Biochemist: The target is a histone acetyltransferase from Bacillales.

Target sequence: MKPEIIVHQVMPHIKAFQAVSQDTPEIMELLVKTAQWLQQKGSTQWGELLEGKDVHGMAQSVERGDVFVFRTEEGKLAGVVMLVQQPSKWDLDLWMKDDPKAIYLHRLAIDRSEAGLGRDILKWATDGIVFHGKSVIRLDCIANNETLNAFYRSEGFIYQGTSKNGFCMYCKEKK

Starting binder: MEEAFARFYAAIEEAEELLEEDDDIVVAGVQADGDEDEDYYYFFASFFDEDGDAIAVLQGRYKKQ

Predicted starting complex, target first:
Amino acid sequence: MKPEIIVHQVMPHIKAFQAVSQDTPEIMELLVKTAQWLQQKGSTQWGELLEGKDVHGMAQSVERGDVFVFRTEEGKLAGVVMLVQQPSKWDLDLWMKDDPKAIYLHRLAIDRSEAGLGRDILKWATDGIVFHGKSVIRLDCIANNETLNAFYRSEGFIYQGTSKNGFCMYCKEKK
Amino acid sequence: MEEAFARFYAAIEEAEELLEEDDDIVVAGVQADGDEDEDYYYFFASFFDEDGDAIAVLQGRYKKQ
């Protein structure tokens, strides 16, 4: 069922849109751009990097309507997030059970020139968009220190437990 | 899946150390996603600063044995 964006202006100069297939190349370009800094520093542990290649089903996720983009007034892609109405195998392994009222937030990324956008996308995901029959937003993270856990709590997220593999699970009521 | 997470964790730790070589950068945490097919484990990671901004992304895969 198609969601309804109710807050279009995420920041004074940035608007939210549901991604369409024509957006996929720009989305992949953003992901490469934000990763290139790490690549220039060198690494021996990263496995095979997916420079410019689809991260397992991004094009499909866009076609399903699960992907949202955030653009400047000039049309520049400033950010992306995936909001999924059905849990993936990954989500089920972490949460053990679906909540039919939940959406799952994944793959938030921003252009580094847009300080504060990540926080505003998170707020937008909870209050700026409506999914039929959905009243809970779920996310997970690897929390290396208390700062990120404190951040999620300050944004109203409620800790739900830690998986065997170290992923902290959070949920929040969604309007 | 457990073996893939161990490799993924190691990659995250290395990336975090590289990011923090700049004294002005503190990685507050990582939001991650994973998937798999017959041949590969796939990963995606966003690295967040203390203000909640995603300052870097890492994506890749590991071949299954």
């Amino acid at each position: 069922m198609k969601p309804e964006i109710i807050v279009h202006q995420v920041m004074p100069h940035i608007k939210a849109f549901q991604a369409v297939s024509q957006d996929t190349p720009e989305i992949m370009e953003l992901l490469v751009k934000t990763a290139q800094w790490l690549q220039q520093k060198g690494s021996t542990q990263w496995g095979e990097l997916l420079e410019g290649k689809d991260v397992h089903g991004m094009a499909q996720s866009v076609e399903r309507g699960d992907v949202f983009v955030f653009r400047t007034e000039e049309g520049k892609l400033a950010g992306v997030v995936m909001l999924v109405q059905q849990p993936s195998k990954w989500d089920l392994d972490l949460w053990m059970k679906d909540d039919p009222k939940a959406i799952y937030l994944h793959r938030l990324a921003i252009d580094r020139s847009e300080a504060g956008l990540g926080r505003d996308i998170l707020k937008w995901a909870t209050d700026g968009i409506v999914f039929h029959g959905k009243s809970v937003i779920r996310l997970d993270c690897i929390a290396n220190n208390e700062t990120l856990n404190a951040f999620y709590r300050s944004e109203g997220f409620i800790y739900q437990g830690t998986s065997k593999n170290g992923f902290c699970m959070y949920c929040k009521e969604k309007k | 899946m457990e073996e893939a997470f161990a490799r993924f964790y190691a990659a995250i730790e290395e990336a975090e150390e590289l990011l923090e070589e700049d004294d002005d950068i503190v990685v507050a945490g990582v939001q991650a996603d994973g998937d798999e097919d017959e041949d590969y484990y796939y990963f995606f990671a966003s690295f967040f600063d203390e203000d909640g901004d995603a300052i870097a992304v890492l994506q890749g895969r590991y071949k299954k044995q």

Structural biologist: All the structures and binding changes here are computed, not measured.

Biochemist: The first step edits the binder's Val30 to Tyr, on a strand sharing a backbone hydrogen bond with target Ile142. Say what that does to the interaction.

Structural biologist: It's predicted to tighten it, so this becomes the working design. The bond stays, and the ring lies against target Ile142 and Phe167, probably covering hydrophobic surface that valine can't reach.

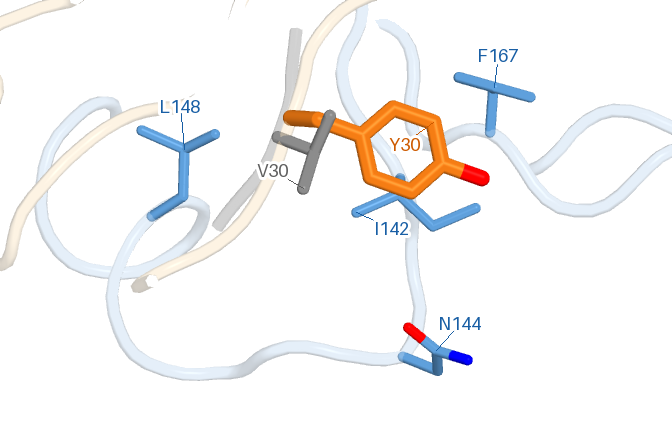
Val30 to Tyr near target Ile142 and Phe167, with the old side chain gray, the new one orange and target residues blue. The close-ups each come from a single predicted structure, whose polar contacts are dashed; the text counts only contacts that most of the models share.

Biochemist: Binder Leu19, in the helix, rests on target Trp37 and Leu38. Verdict on Leu19 to Arg?

Structural biologist: Detrimental in the model, so leucine stays. Arginine only grazes Trp37, and its charge likely suits this greasy patch poorly.

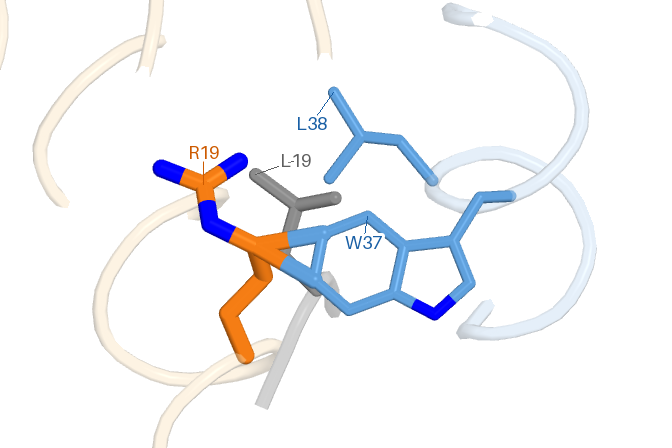
Leu19 to Arg, with target Trp37 and Leu38.

Biochemist: Binder Leu18 touches target Leu38, and binder Ala54, in a loop, contacts target Leu108 and hydrogen-bonds to Ile110. Would Leu18 to Val with Ala54 to Pro disrupt binding?

Structural biologist: No, predicted binding improves, and both join the working design. Valine adds target Lys41 and Trp46. Proline gives up the backbone bond but nestles against target Leu108, Ala109 and Ile110, perhaps stiffening its loop. Either edit could be responsible.

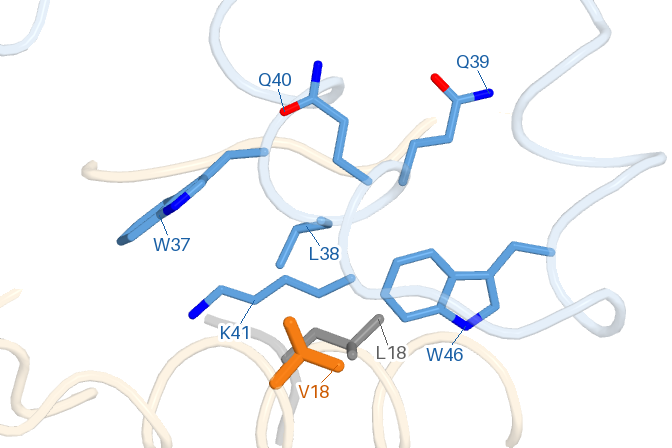
Leu18 to Val, with target Leu38, Lys41 and Trp46.

Biochemist: Binder Gly52 skims target Gly118, Arg119 and Phe151. Does Gly52 to Trp weaken or strengthen the association?

Structural biologist: Neither, by prediction, so glycine remains. Tryptophan presses on those residues, reaches target Leu108, Leu122 and Leu148, and hydrogen-bonds to Tyr152. The contacts don't explain why that brings no gain.

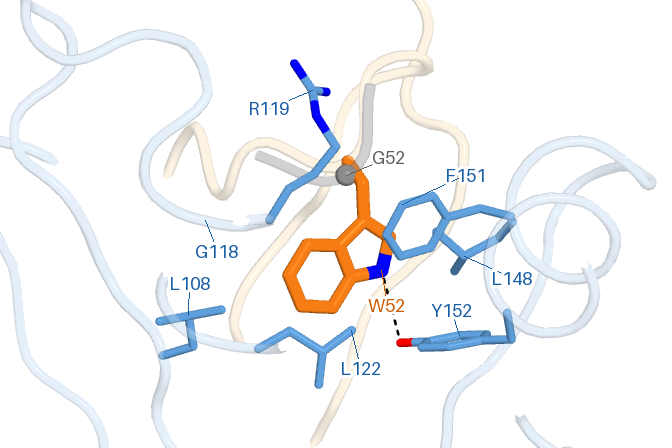
Gly52 to Trp, with target Arg119, Leu148, Phe151 and Tyr152.

Biochemist: Binder Gly29 lightly touches target Ile142, Asn145 and Leu148. Say what Gly29 to Ala does.

Structural biologist: It loosens the modelled interaction greatly and is dropped. The methyl meets Asn145 and Leu148 while the binder's helix loses contacts with target Trp46. I suspect there's too little room for a side chain.

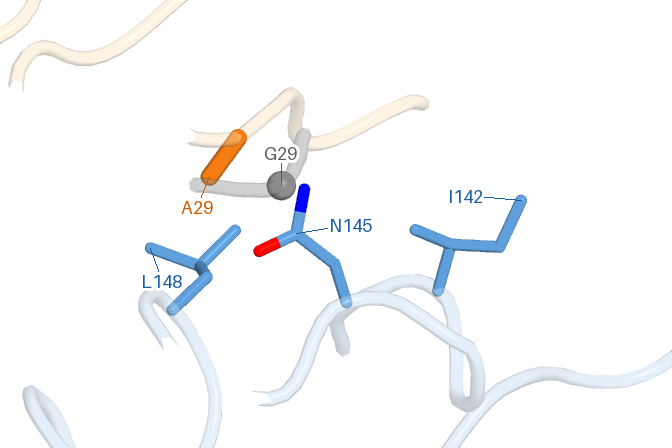
Gly29 to Ala, with target Ile142, Asn145 and Leu148.

Biochemist: Binder Phe44 leans on target Leu31 and Arg107, and binder Ala56 brushes target Thr34 and Leu38. Verdict on Phe44 to Asp with Ala56 to Leu?

Structural biologist: Computed as neutral, and neither is kept. Aspartate forms a salt bridge with Arg107 and a hydrogen bond with target His56, while leucine contacts target Thr34 and Ala35. These may offset the lost ring.

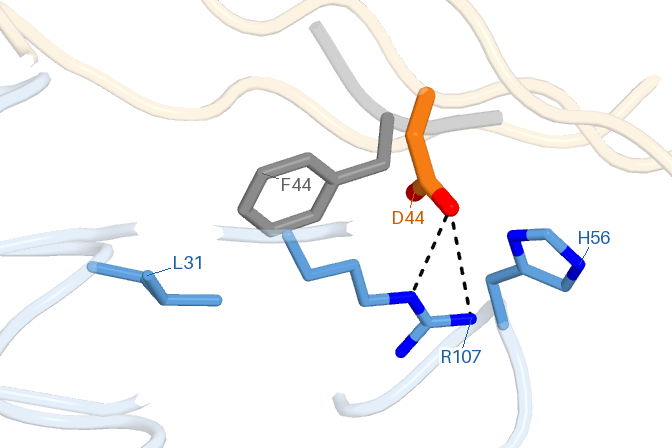
Phe44 to Asp, with target Leu31, His56 and Arg107.

Biochemist: In the working design, binder Arg61 lies against target Asp54. Would Arg61 to Tyr disrupt binding?

Structural biologist: No, predicted binding looks undisturbed, though arginine stays. Tyrosine hydrogen-bonds to target Glu48, so one polar contact seems to replace another.

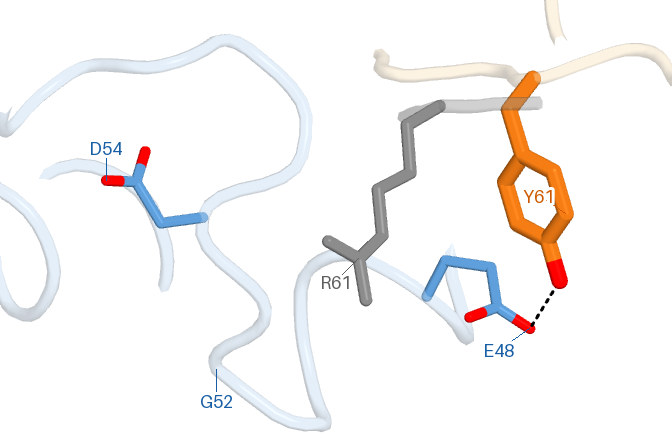
Arg61 to Tyr, with target Glu48 and Asp54.

Biochemist: Binder Asp22 touches target Trp37, and binder Phe44 still meets target Leu31 and Arg107. Does Asp22 to Pro with Phe44 to Ala weaken or strengthen the association?

Structural biologist: It weakens it sharply in the model, so both go. The binder sits differently, with proline making no lasting contact and alanine beside target Ile142. A distorted loop or the missing ring could be the cause.

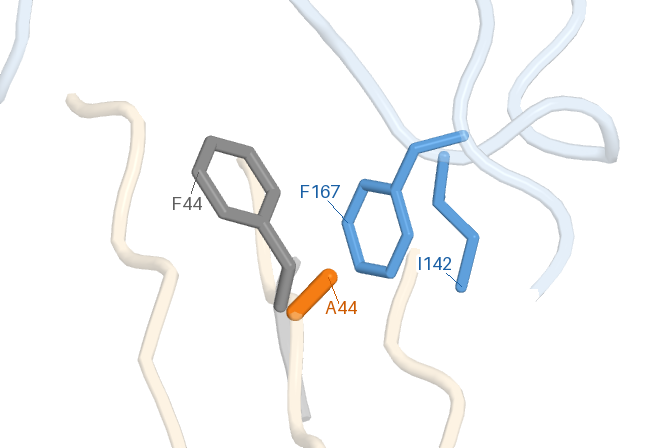
Phe44 to Ala, with target Ile142 and Phe167 and the old binder laid onto the new pose.

Biochemist: Binder Glu36 grazes target Lys89, and binder Gly52 skims target Gly118, Arg119 and Phe151. Say what Glu36 to Leu with Gly52 to Thr does.

Structural biologist: The predicted interaction loosens greatly, and neither is retained. The binder shifts, putting leucine on target His56 and threonine on Phe151. Tryptophan was tolerated at 52, so size alone is an unlikely reason. Threonine's branching or the lost charge might matter.

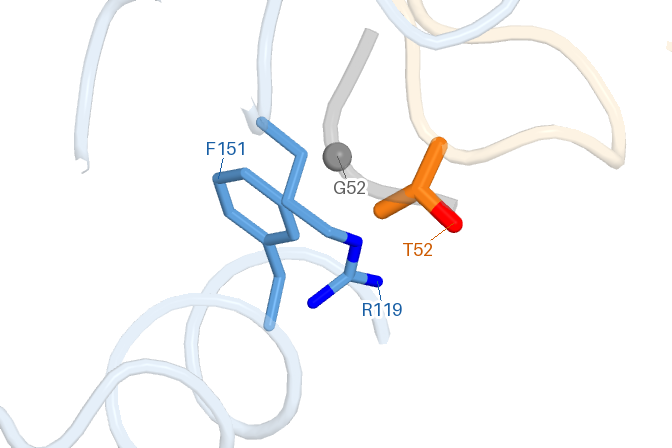
Gly52 to Thr, with target Arg119 and Phe151.

Biochemist: Binder Glu14 hydrogen-bonds to target Ser43 and touches Gln45 and Trp46. Verdict on Glu14 to Asp?

Structural biologist: Neutral by prediction, and glutamate stays. The shorter acid only just reaches Gln45, suggesting those contacts contribute little.

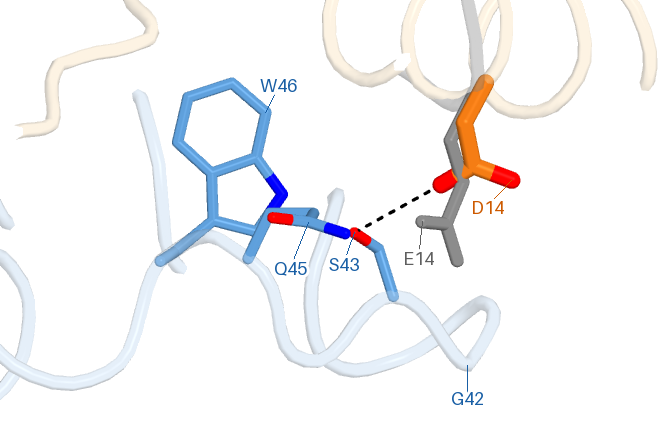
Glu14 to Asp, with target Ser43, Gln45 and Trp46.

Biochemist: Binder Val57 sits against target Leu31 and Thr34. Would Val57 to Leu disrupt binding?

Structural biologist: No, modelled binding holds, and we keep valine. Leucine adds target Ala35, but binder Phe44 loses Leu31, which may make it an even trade.

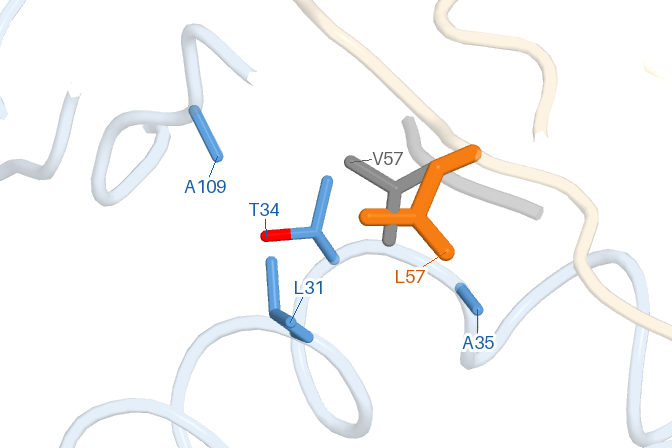
Val57 to Leu, with target Leu31, Thr34 and Ala35.

Biochemist: Binder Ser46 hydrogen-bonds to the backbone of target Leu108. Does Ser46 to Ala weaken or strengthen the association?

Structural biologist: It's predicted to weaken it severely, so serine stays. The model can't place this binder reliably, leaving new contacts unknown. Alanine lacks the hydroxyl, which plausibly anchors the strand.

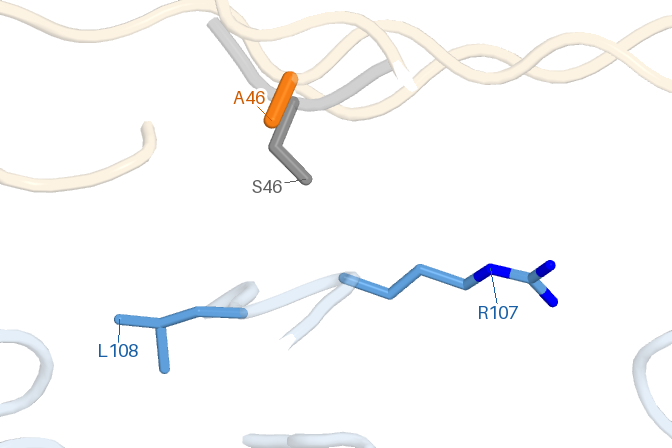
Ser46 to Ala, with target Arg107 and Leu108.

Biochemist: Binder Tyr30 covers target Ile142 and Phe167. Say what Tyr30 to Trp does.

Structural biologist: It tightens the computed interaction and enters the working design. Tryptophan keeps both partners and the backbone bond, while binder Phe5 gains Phe167 and binder Tyr9 gains Ile142. The broader ring probably consolidates this hydrophobic cluster.

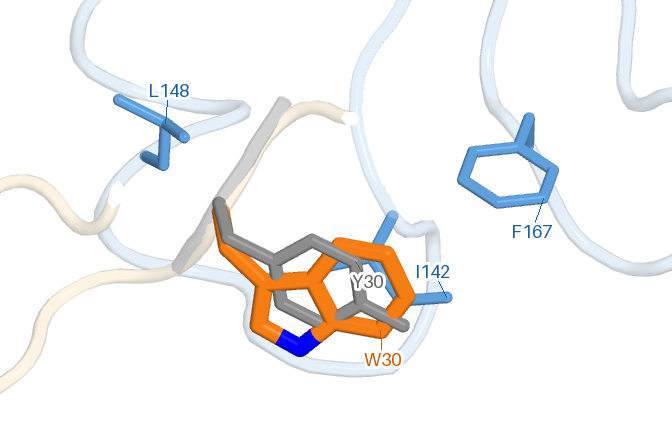
Tyr30 to Trp, with target Ile142, Leu148 and Phe167.

Biochemist: Binder Ile55 makes only glancing contact with target Trp37 and Arg112. Verdict on Ile55 to Val?

Structural biologist: Predicted to be detrimental, so isoleucine remains. Valine brushes the same residues and target Thr34, which explains little. Isoleucine may support the binder's own fold.

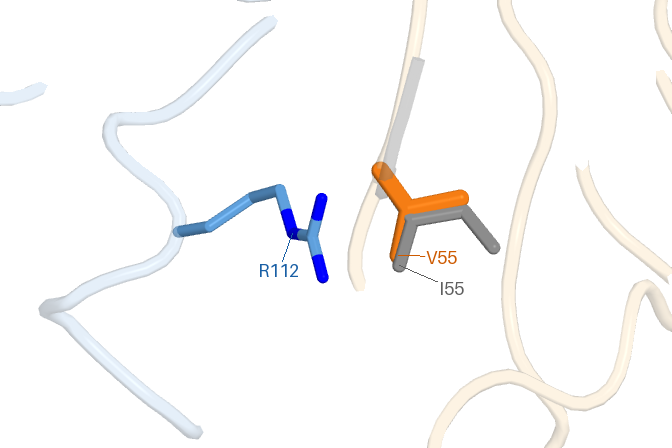
Ile55 to Val, with target Arg112.

Biochemist: Would Val57 to Met, at the binder position facing target Leu31 and Thr34, disrupt binding?

Structural biologist: No, it looks undisturbed in the model, and valine stays. Like leucine, methionine adds target Ala35, so extra length seems tolerated but unrewarded.

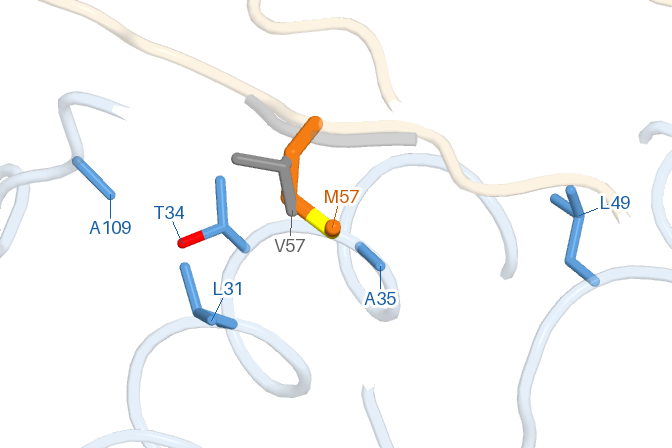
Val57 to Met, with target Leu31, Thr34 and Ala35.

Biochemist: Binder Leu19 rests on target Trp37 and Leu38, and binder Trp30 on target Ile142 and Phe167. Does Leu19 to Arg with Trp30 to Tyr weaken or strengthen the association?

Structural biologist: It weakens the predicted association greatly, and both are discarded. The binder adopts another pose where neither residue holds a contact. Each is the poorer choice alone, so their costs probably compound.

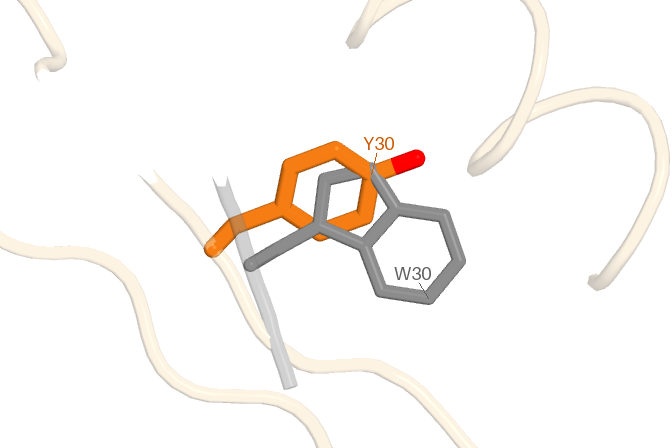
Trp30 to Tyr, with the old binder laid onto the new pose and no target residue near enough to draw.

Biochemist: Binder Leu58 touches target Gln45. Say what Leu58 to Asn does.

Structural biologist: It loosens the modelled interaction, so leucine stays. Asparagine meets target Trp46 instead, and binder Asp22 loses its salt bridge to target Lys41. A polar amide may be a poor fit beside that ring.

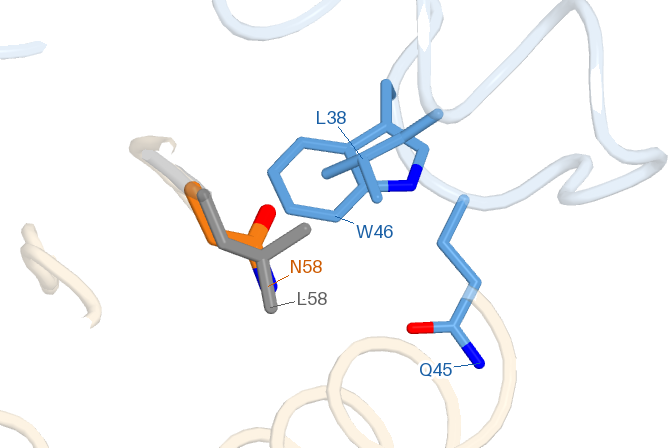
Leu58 to Asn, with target Leu38, Gln45 and Trp46.

Biochemist: Binder Trp30 covers target Ile142 and Phe167, and binder Val57 meets target Leu31 and Thr34. Verdict on Trp30 to Tyr with Val57 to Met?

Structural biologist: Detrimental by prediction, and neither is adopted. Tyrosine keeps its partners, methionine retains only Leu31, and binder Tyr9 loses Ile142. Methionine alone was neutral, so the smaller ring is the likelier cause.

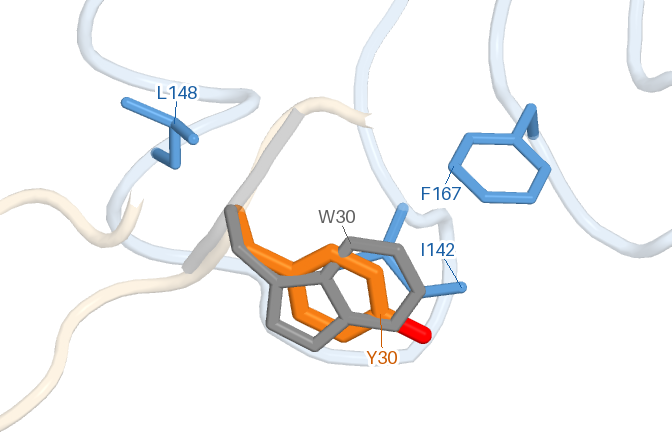
Trp30 to Tyr, with target Ile142, Leu148 and Phe167.

Biochemist: Binder Phe48 lies on target Leu108 and Leu148, and binder Leu19 on target Trp37 and Leu38. Would Leu19 to Arg with Phe48 to Leu disrupt binding?

Structural biologist: Yes, predicted binding is badly disrupted, so both go. In a changed pose, arginine has no stable partner and leucine touches target Thr147 and Leu148. Arginine already hurts alone. Losing the ring may add to that, but isn't tested separately.

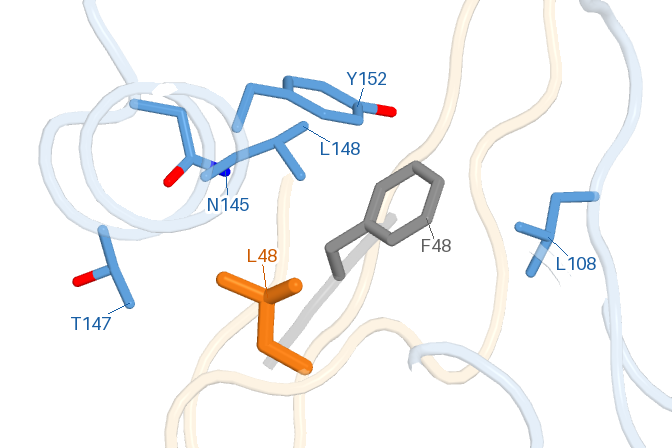
Phe48 to Leu, with target Leu108, Thr147 and Leu148.

Biochemist: Which design comes out best?

Structural biologist: The one carrying Leu18 to Val, Val30 to Trp and Ala54 to Pro. It's predicted to bind far better than the start, with a confidently modelled interface.

Final binder: MEEAFARFYAAIEEAEEVLEEDDDIVVAGWQADGDEDEDYYYFFASFFDEDGDPIAVLQGRYKKQ

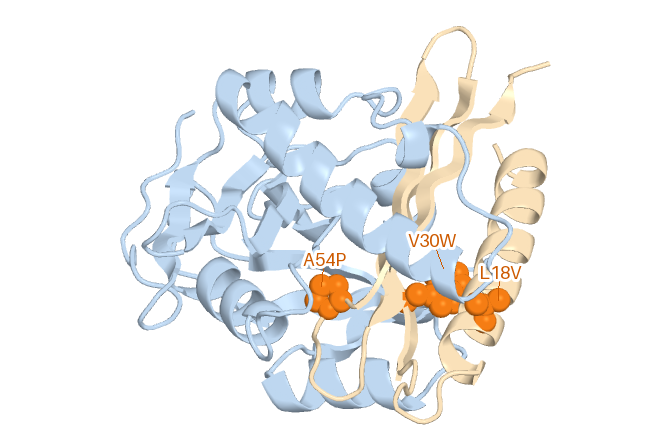
The final complex, with the target pale blue, the binder pale orange and side chains that differ from the start as orange spheres.

Biochemist: What does this target want from a binder?

Structural biologist: The predictions favor a large aromatic at binder position 30, preferably tryptophan, over target Ile142 and Phe167, with glycine beside it at 29. They favor serine at 46, bonding to the backbone of target Leu108, and hydrophobic side chains at 19, against target Trp37 and Leu38, and at 55 and 58. Binder Val18 and Pro54 are supported as a pair, and the evidence for binder Phe48 is only indirect.

Binder positions 14, 57 and 61 tolerate the alternatives tried, and extra contacts at 52 or 57 bring no predicted gain. Avoid arginine at 19, alanine at 29 or 46, valine at 55 and asparagine at 58. The models also disfavor pairing Pro22 with Ala44, or Leu36 with Thr52, in the binder.